The target is a Lar family restriction alleviation protein from Maricaulaceae.

Target sequence: MTIEEFKYMLPCPICGGQFQCGPHRYEGHTLDVYRVHVCGGCELGNHDGWGREHEAKLIALCERNGESIPERLPNGLLPFNPPRRRG

Starting nanobody, numbered sequentially along the chain: EVQLLESGGGLVQPGGSLRLSCAASGRTSGIYAMAWFRQAPGKERELVSEIVGYIPIYYADSVKGRFTISRDNSKNTLYLQMNSLKPEDTAVYYCNALVAGGGSLYDYWGQGTLVTVSS

Predicted complex (target, then binder):
């Protein structure tokens, strides 16, 4: 039996999947406008735009954060990690 | 299902310090992130700082270098250490928690604690 490693596991706020965010491994990506840290699976699956099943969450996060809803990509999807606009 | 109670607000002179606390109770096992927001009279509520797990991911430009967010999961408590306070920091400070579970994302709010920075 191996000694259990100590891992900080988080549920991804978008997909619900568990991912490790410390202390020895930092998975995922912090998003600027949406102000959340999402798992690596969300990055791989949505880097060309967020799947429509996630839109309600992303819009709600923008509203919580006081951020404008980002301009959609040409494919009609919300961008994965848009930069903050400058006034 | 999550209840948040802020404390530690009060009257302080410019240049002073305060430490805000937010005690989380209820179904806290699903808390993904916690944050501090503030609302000054006549202004919109603004995000001050956010922590995901144990990692601070955001500070508003106006508070960087002066405020520090931290969390003690053994006590389900969020903190905001506020140093070098200015009159423009006067606001009601709200604790917020993001709870993730079962493919859903919920946010919960405390009732707020007043911070007044004045001579």
């Amino acid at each position: 039996m191996t000694i259990e490693e100590f891992k900080y596991m988080l549920p991804c706020p978008i997909c619900g999947g568990q991912f490790q965010c410390g202390p020895h491994r930092y998975e995922g990506h912090t998003l600027d406008v949406y102000r959340v840290h999402v798992c690596g699976g969300c990055e791989l699956g949505n880097h060309d735009g967020w799947g429509r099943e996630h839109e309600a969450k992303l819009i709600a996060l923008c509203e919580r954060n006081g951020e404008s809803i980002p301009e959609r990509l040409p494919n009609g999807l919300l961008p994965f990690n848009p930069p903050r606009r400058r006034g | 299902e999550v209840q948040l109670l802020e404390s530690g607000g009060g009257l302080v002179q410019p240049g002073g310090s305060l430490r805000l606390s937010c005690a989380a109770s209820g179904r806290t096992s699903g808390i993904y992130a916690m944050a501090w927001f503030r609302q000054a009279p006549g202004k919109e509520r603004e995000l001050v700082s956010e922590i995901v797990g144990y990692i601070p991911i955001y500070y508003a430009d106006s508070v960087k270098g002066r405020f520090t967010i931290s969390r003690d999961n053994s006590k389900n408590t969020l903190y905001l250490q506020m140093n070098s306070l200015k009159p423009e920091d006067t606001a009601v400070y709200y604790c917020n928690a993001l709870v993730a579970g079962g493919g859903s994302l919920y946010d919960y709010w405390g009732q707020g604690t007043l911070v007044t920075v004045s001579s």

All structures and binding effects here are computed predictions, not measurements.

## Asparagine at 58

The binder's Tyr58, in CDR2, rests against target Arg35. What is the net effect of p.Tyr58Asn? A large predicted loss in binding. No reliable pose emerges; perhaps a short, neutral amide offers arginine too little.

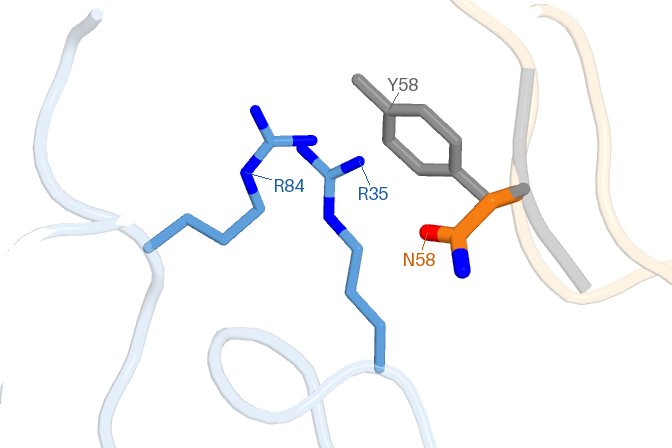
The p.Tyr58Asn site, with the old side chain gray, the new one orange, and target Arg35 and Arg84 blue. Here and below, any dashes link polar atoms that lie close in one sampled model; the text goes by what most predictions agree on, which may be fewer bonds.

## Isoleucine at 32

In CDR1, Tyr32 touches target Pro13, Val36 and His37, and hydrogen-bonds to the His37 backbone. Does p.Tyr32Ile gain or lose affinity? It loses predicted affinity. Its placement is uncertain, but isoleucine's side chain cannot form that bond.

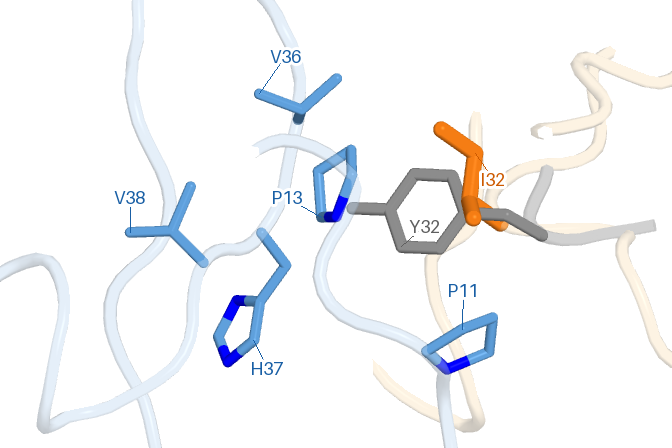
p.Tyr32Ile beside target Pro13, Val36 and His37.

## Arginine at 32

Would p.Tyr32Arg, replacing the same ring with a positive side chain, make a stronger or weaker candidate? Much weaker, the prediction suggests. No convincing complex forms, possibly because charge sits poorly beside the target's proline and valine.

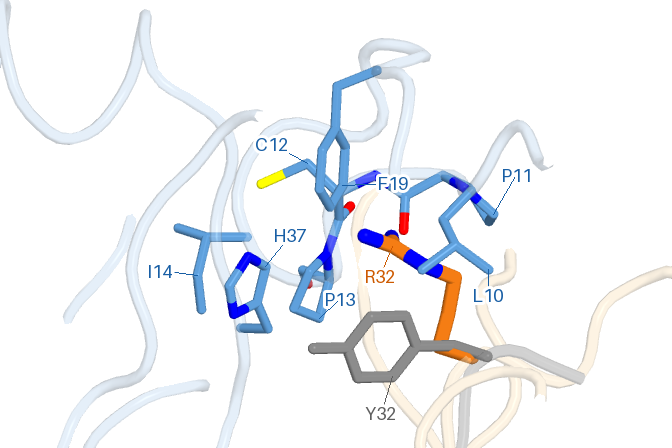
p.Tyr32Arg overlaid on the earlier pose, near target Pro11, Pro13 and His37.

## Glutamate at 53, valine at 54

In CDR2, Gly53 grazes target Leu10 and Tyr54 leans on target Tyr8. Does p.Gly53Glu/p.Tyr54Val impair binding? Yes, modelled binding suffers. With two mutations and no dependable pose, crowding at 53 and losing the ring at 54 are both plausible causes.

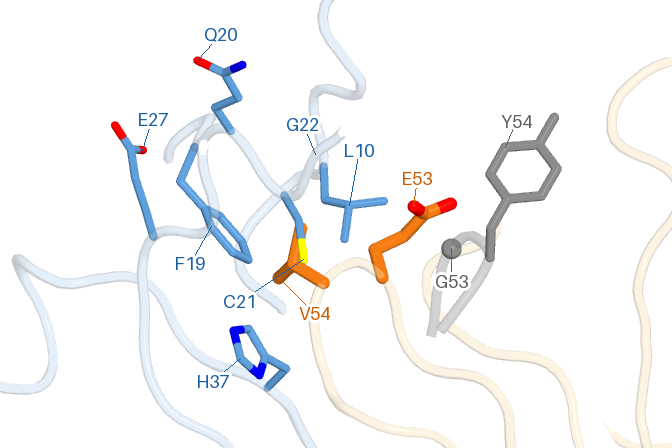
p.Gly53Glu/p.Tyr54Val overlaid on the earlier pose, near target Leu10, Cys21 and His37.

## Leucine at 32

Is p.Tyr32Leu, which removes the CDR1 ring lying against target Pro13, Val36 and His37, expected to increase affinity? No, a decrease is expected. The pose is unresolved, but greasy bulk again seems a poor substitute for tyrosine.

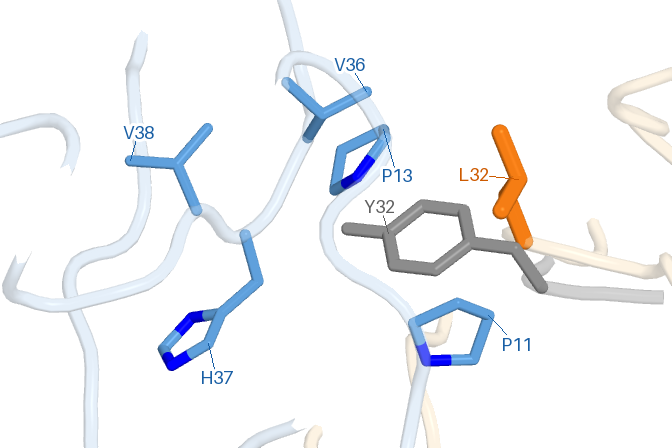
p.Tyr32Leu beside target Pro13, Val36 and His37.

## Aspartate at 58, serine at 107

Binder Tyr58 contacts target Arg35, while Asp107 in CDR3 only brushes target Arg64. What does p.Tyr58Asp/p.Asp107Ser do overall? It brings a predicted gain and becomes the working design. Asp58 forms salt bridges with target Arg35 and Arg84, and Ser107 stays peripheral. Charge pairing could explain the gain, but so could the mutation at 107.

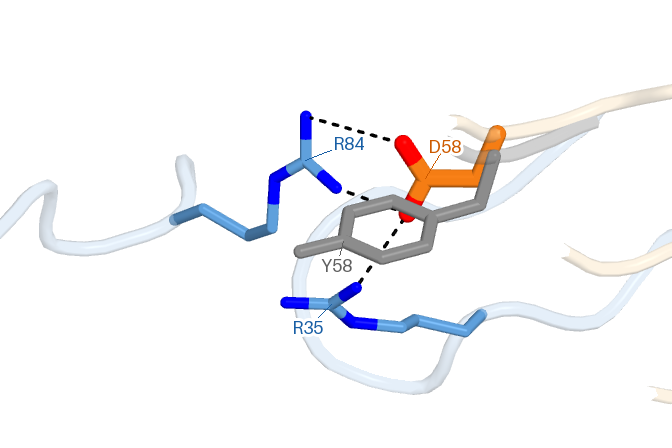
p.Tyr58Asp with target Arg35 and Arg84.

## Isoleucine at 32, tyrosine at 58

Binder Tyr32 now touches target Pro11 as well as its earlier partners, and Asp58 pairs with two target arginines. Does p.Tyr32Ile/p.Asp58Tyr gain or lose affinity? Predicted affinity falls sharply. Ile32 reaches only target Pro13, and Tyr58 trades the salt bridges for packing against target Arg35. Binder Val52 picks up target Leu10, while binder Ala100 loses target Pro11. The result echoes isoleucine's earlier loss, though either mutation may contribute.

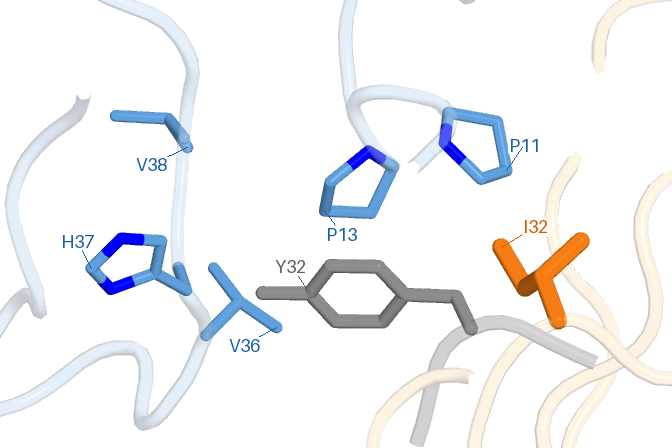
p.Tyr32Ile among target Pro11, Pro13, Val36 and His37.

## Alanine at 32

The mutation p.Tyr32Ala strips away the CDR1 ring and its hydrogen bond to target His37. Is this a stronger or weaker candidate? Stronger, by prediction, and it becomes the working design. Ala32 keeps contact with target Pro11 and Pro13, so the bond appears dispensable. A methyl group may fit where branched or charged replacements sit awkwardly, although those were tried in other backgrounds.

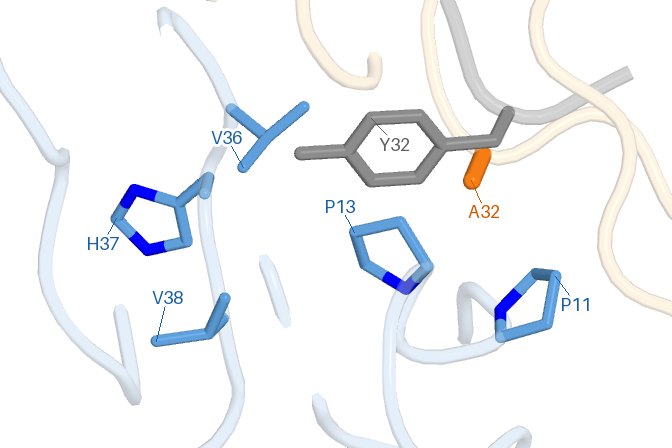
p.Tyr32Ala near target Pro11, Pro13 and His37.

## Aspartate at 104

Ser104 in CDR3 lies just within reach of target Lys57. Does p.Ser104Asp impair binding? No, computed binding is about the same, and serine stays. Aspartate scarcely meets the lysine either: nearby opposite charges do not guarantee a salt bridge.

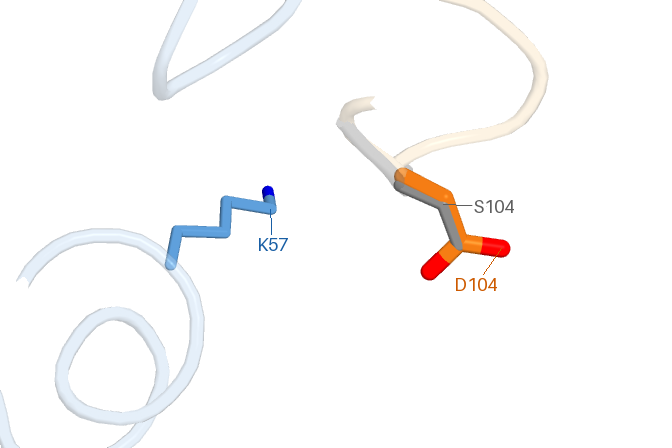
p.Ser104Asp beside target Lys57.

## Tryptophan at 30 and 96

Gly30 in CDR1 skims target Pro11, while Asn96 in CDR3 lies against target Arg64 and hydrogen-bonds to it. Should p.Gly30Trp/p.Asn96Trp increase affinity? No, a large decrease is expected. The mutant finds no credible pose, and either bulky ring might obstruct docking.

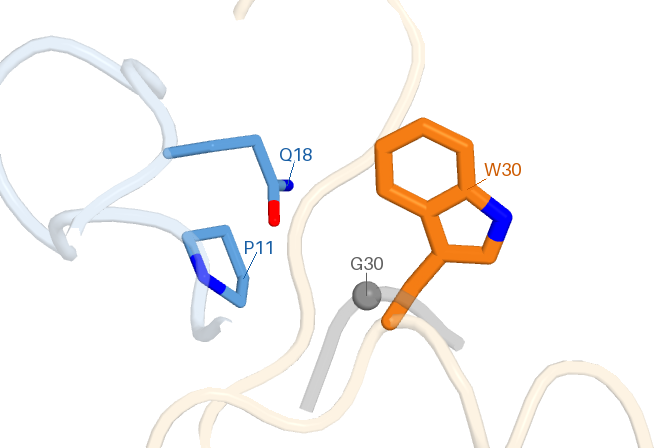
p.Gly30Trp overlaid on the earlier pose, near target Pro11 and Gln18.

## Threonine at 50

Glu50 in CDR2 makes a salt bridge with target Arg64. What is the net effect of p.Glu50Thr? A heavy predicted loss. No trustworthy pose remains, suggesting that the bridge is an anchor that short, uncharged threonine cannot replace.

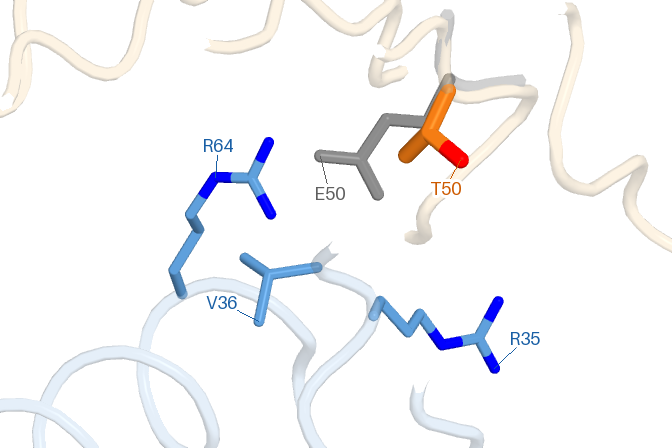
p.Glu50Thr overlaid on the earlier pose, near target Arg35, Val36 and Arg64.

## Arginine at 54

Binder Tyr54 sits against target Tyr8. Does p.Tyr54Arg gain or lose affinity? Neither: predicted affinity is essentially unchanged, and tyrosine stays. Arg54 still packs against the target's ring and adds a hydrogen bond to it, apparently an even trade.

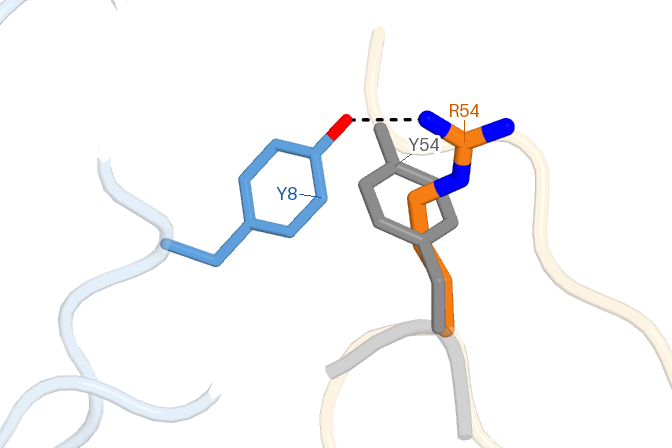
p.Tyr54Arg beside target Tyr8.

## Tyrosine at 58, leucine at 101

Binder Asp58 bridges target Arg35 and Arg84, whereas Gly101 in CDR3 has no lasting target contact. Would p.Asp58Tyr/p.Gly101Leu be stronger or weaker? It is predicted to be stronger and becomes the working design. Tyr58 rests on target Arg35 without the salt bridges, and Leu101 finds no consistent partner. These contacts do not explain the gain.

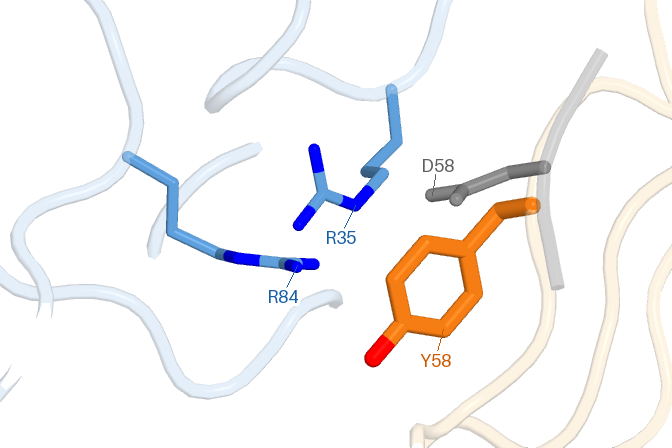
p.Asp58Tyr with target Arg35 and Arg84.

## Tyrosine at 96

Binder Asn96 hydrogen-bonds to target Arg64. Does p.Asn96Tyr impair binding? Yes, predicted binding is badly impaired. Tyr96 presses on that arginine without the bond, and the pose shifts: binder Leu47 loses target Arg35, and binder Leu98 loses target Arg64. The ring is probably too large, which would also fit the earlier tryptophan mutant.

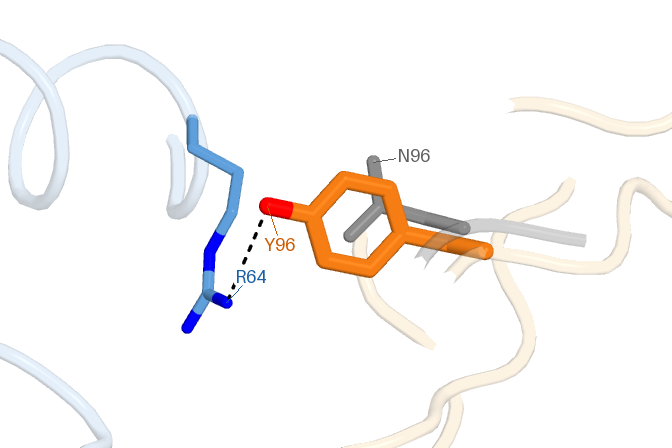
p.Asn96Tyr beside target Arg64.

## Lysine at 53, tyrosine at 57

In CDR2, Gly53 hardly reaches target Leu10, while Ile57 nestles against target Thr30, Arg35 and Val36. Is p.Gly53Lys/p.Ile57Tyr expected to raise affinity? No, a steep drop is expected. Lys53 now contacts target Leu10 and binder Trp109 meets target Arg64, but Tyr57 keeps only target Thr30. Losing isoleucine's snug fit, glycine's backbone freedom, or both may be responsible.

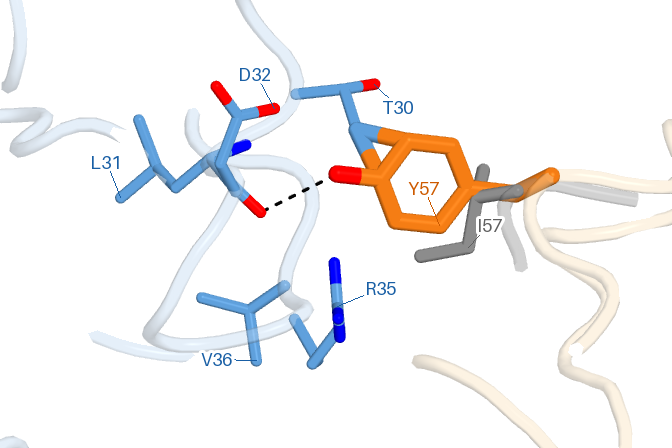
p.Ile57Tyr near target Thr30, Arg35 and Val36.

## Leucine at 58, proline at 100

Binder Tyr58 touches target Arg35, and Ala100 in CDR3 touches target Pro11. What is the net effect of p.Tyr58Leu/p.Ala100Pro? Little or none is predicted, so the working design stands. Leu58 keeps the arginine contact, and Pro100 spreads across target Pro11, Pro13 and Gly16. Binder Trp109 gains target Arg64, while binder Glu50 loses target Arg35. The gains and losses may cancel.

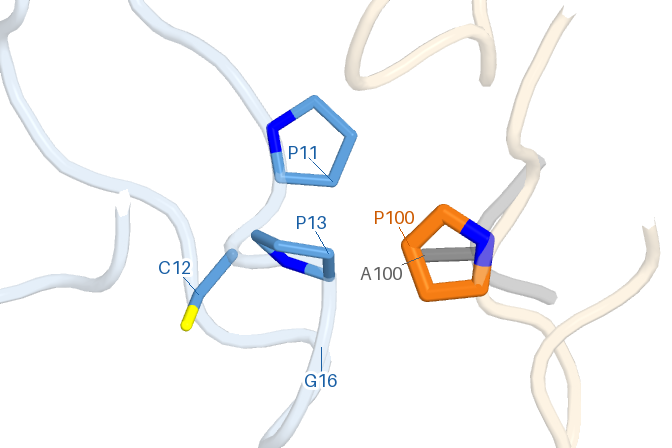
p.Ala100Pro near target Pro11, Pro13 and Gly16.

## Arginine at 104, asparagine at 105

In CDR3, Ser104 grazes target Lys57, and Leu105 sits among target Pro13, Lys57 and Leu61. Does p.Ser104Arg/p.Leu105Asn gain or lose affinity? It loses a great deal of predicted affinity. Arg104 remains marginal. Asn105 hydrogen-bonds to the target's Pro13 backbone and still touches Lys57, but gives up Leu61. Binder Glu50 and Leu98 also lose packing against target Arg35 and Arg64, respectively. One polar bond probably cannot repay the lost hydrophobic contact, though arginine near a lysine may hurt too.

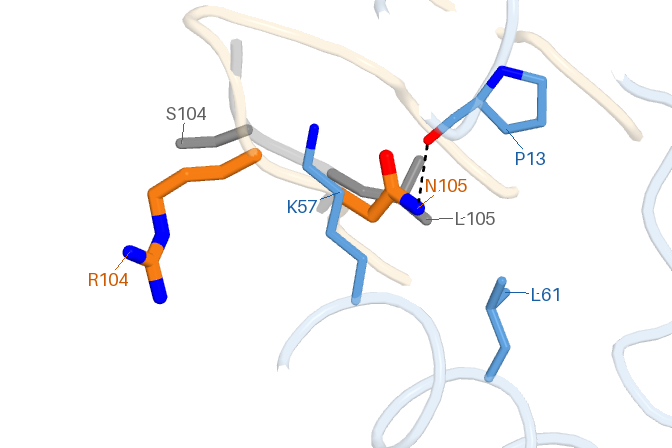
p.Ser104Arg/p.Leu105Asn near target Pro13, Lys57 and Leu61.

## Valine at 98, aspartate at 107

Binder Leu98 lies against the target's helical Leu61 and Arg64, and binder Ser107 just brushes that arginine. Would p.Leu98Val/p.Ser107Asp be stronger or weaker? Far weaker, according to the prediction. No reliable pose is found. Valine may be too short to reach the helix, but the returning aspartate could share the blame.

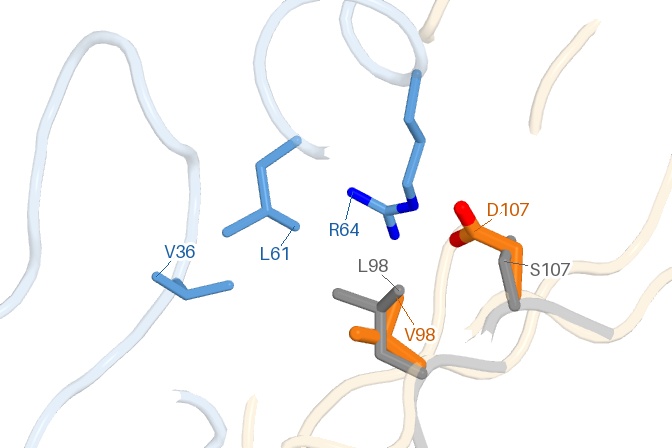
p.Leu98Val/p.Ser107Asp overlaid on the earlier pose, near target Val36, Leu61 and Arg64.

## What this target wants

The best design overall is p.Tyr32Ala/p.Gly101Leu/p.Asp107Ser. It is predicted to bind far better than the starting nanobody, with moderate confidence in the modelled interface.

Final sequence: EVQLLESGGGLVQPGGSLRLSCAASGRTSGIAAMAWFRQAPGKERELVSEIVGYIPIYYADSVKGRFTISRDNSKNTLYLQMNSLKPEDTAVYYCNALVALGGSLYSYWGQGTLVTVSS

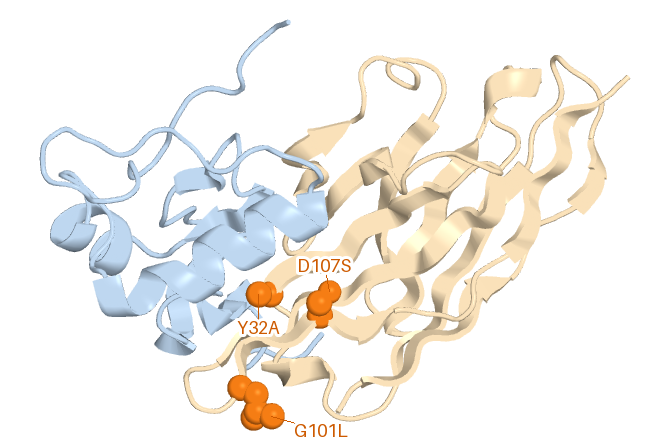
The final complex, with the target pale blue, the binder pale orange, and side chains that differ from the start as orange spheres.

The predictions favor a binder that surrounds target Arg64 with an acidic Glu50, a compact hydrogen-bonding Asn96 and a hydrophobic Leu98. They also favor keeping aliphatic Leu105 against target Pro13, Lys57 and Leu61, and Ile57 against target Thr30, Arg35 and Val36. The evidence for 57, 98 and 105 comes only from paired mutations, as does the support for Leu101 and Ser107.

At binder position 32, alanine is the favored partner for target Pro13. Position 58, facing target Arg35, appears to accept tyrosine and, alongside other mutations, aspartate or leucine, so either packing or charge pairing may serve. Position 54 takes tyrosine or arginine about equally well.

The predictions argue against isoleucine, leucine or arginine at 32, asparagine at 58, a large ring at 96 and losing the acid at 50. More tentatively, they discourage replacing the binder's Gly53, shortening Leu98 or making position 105 polar.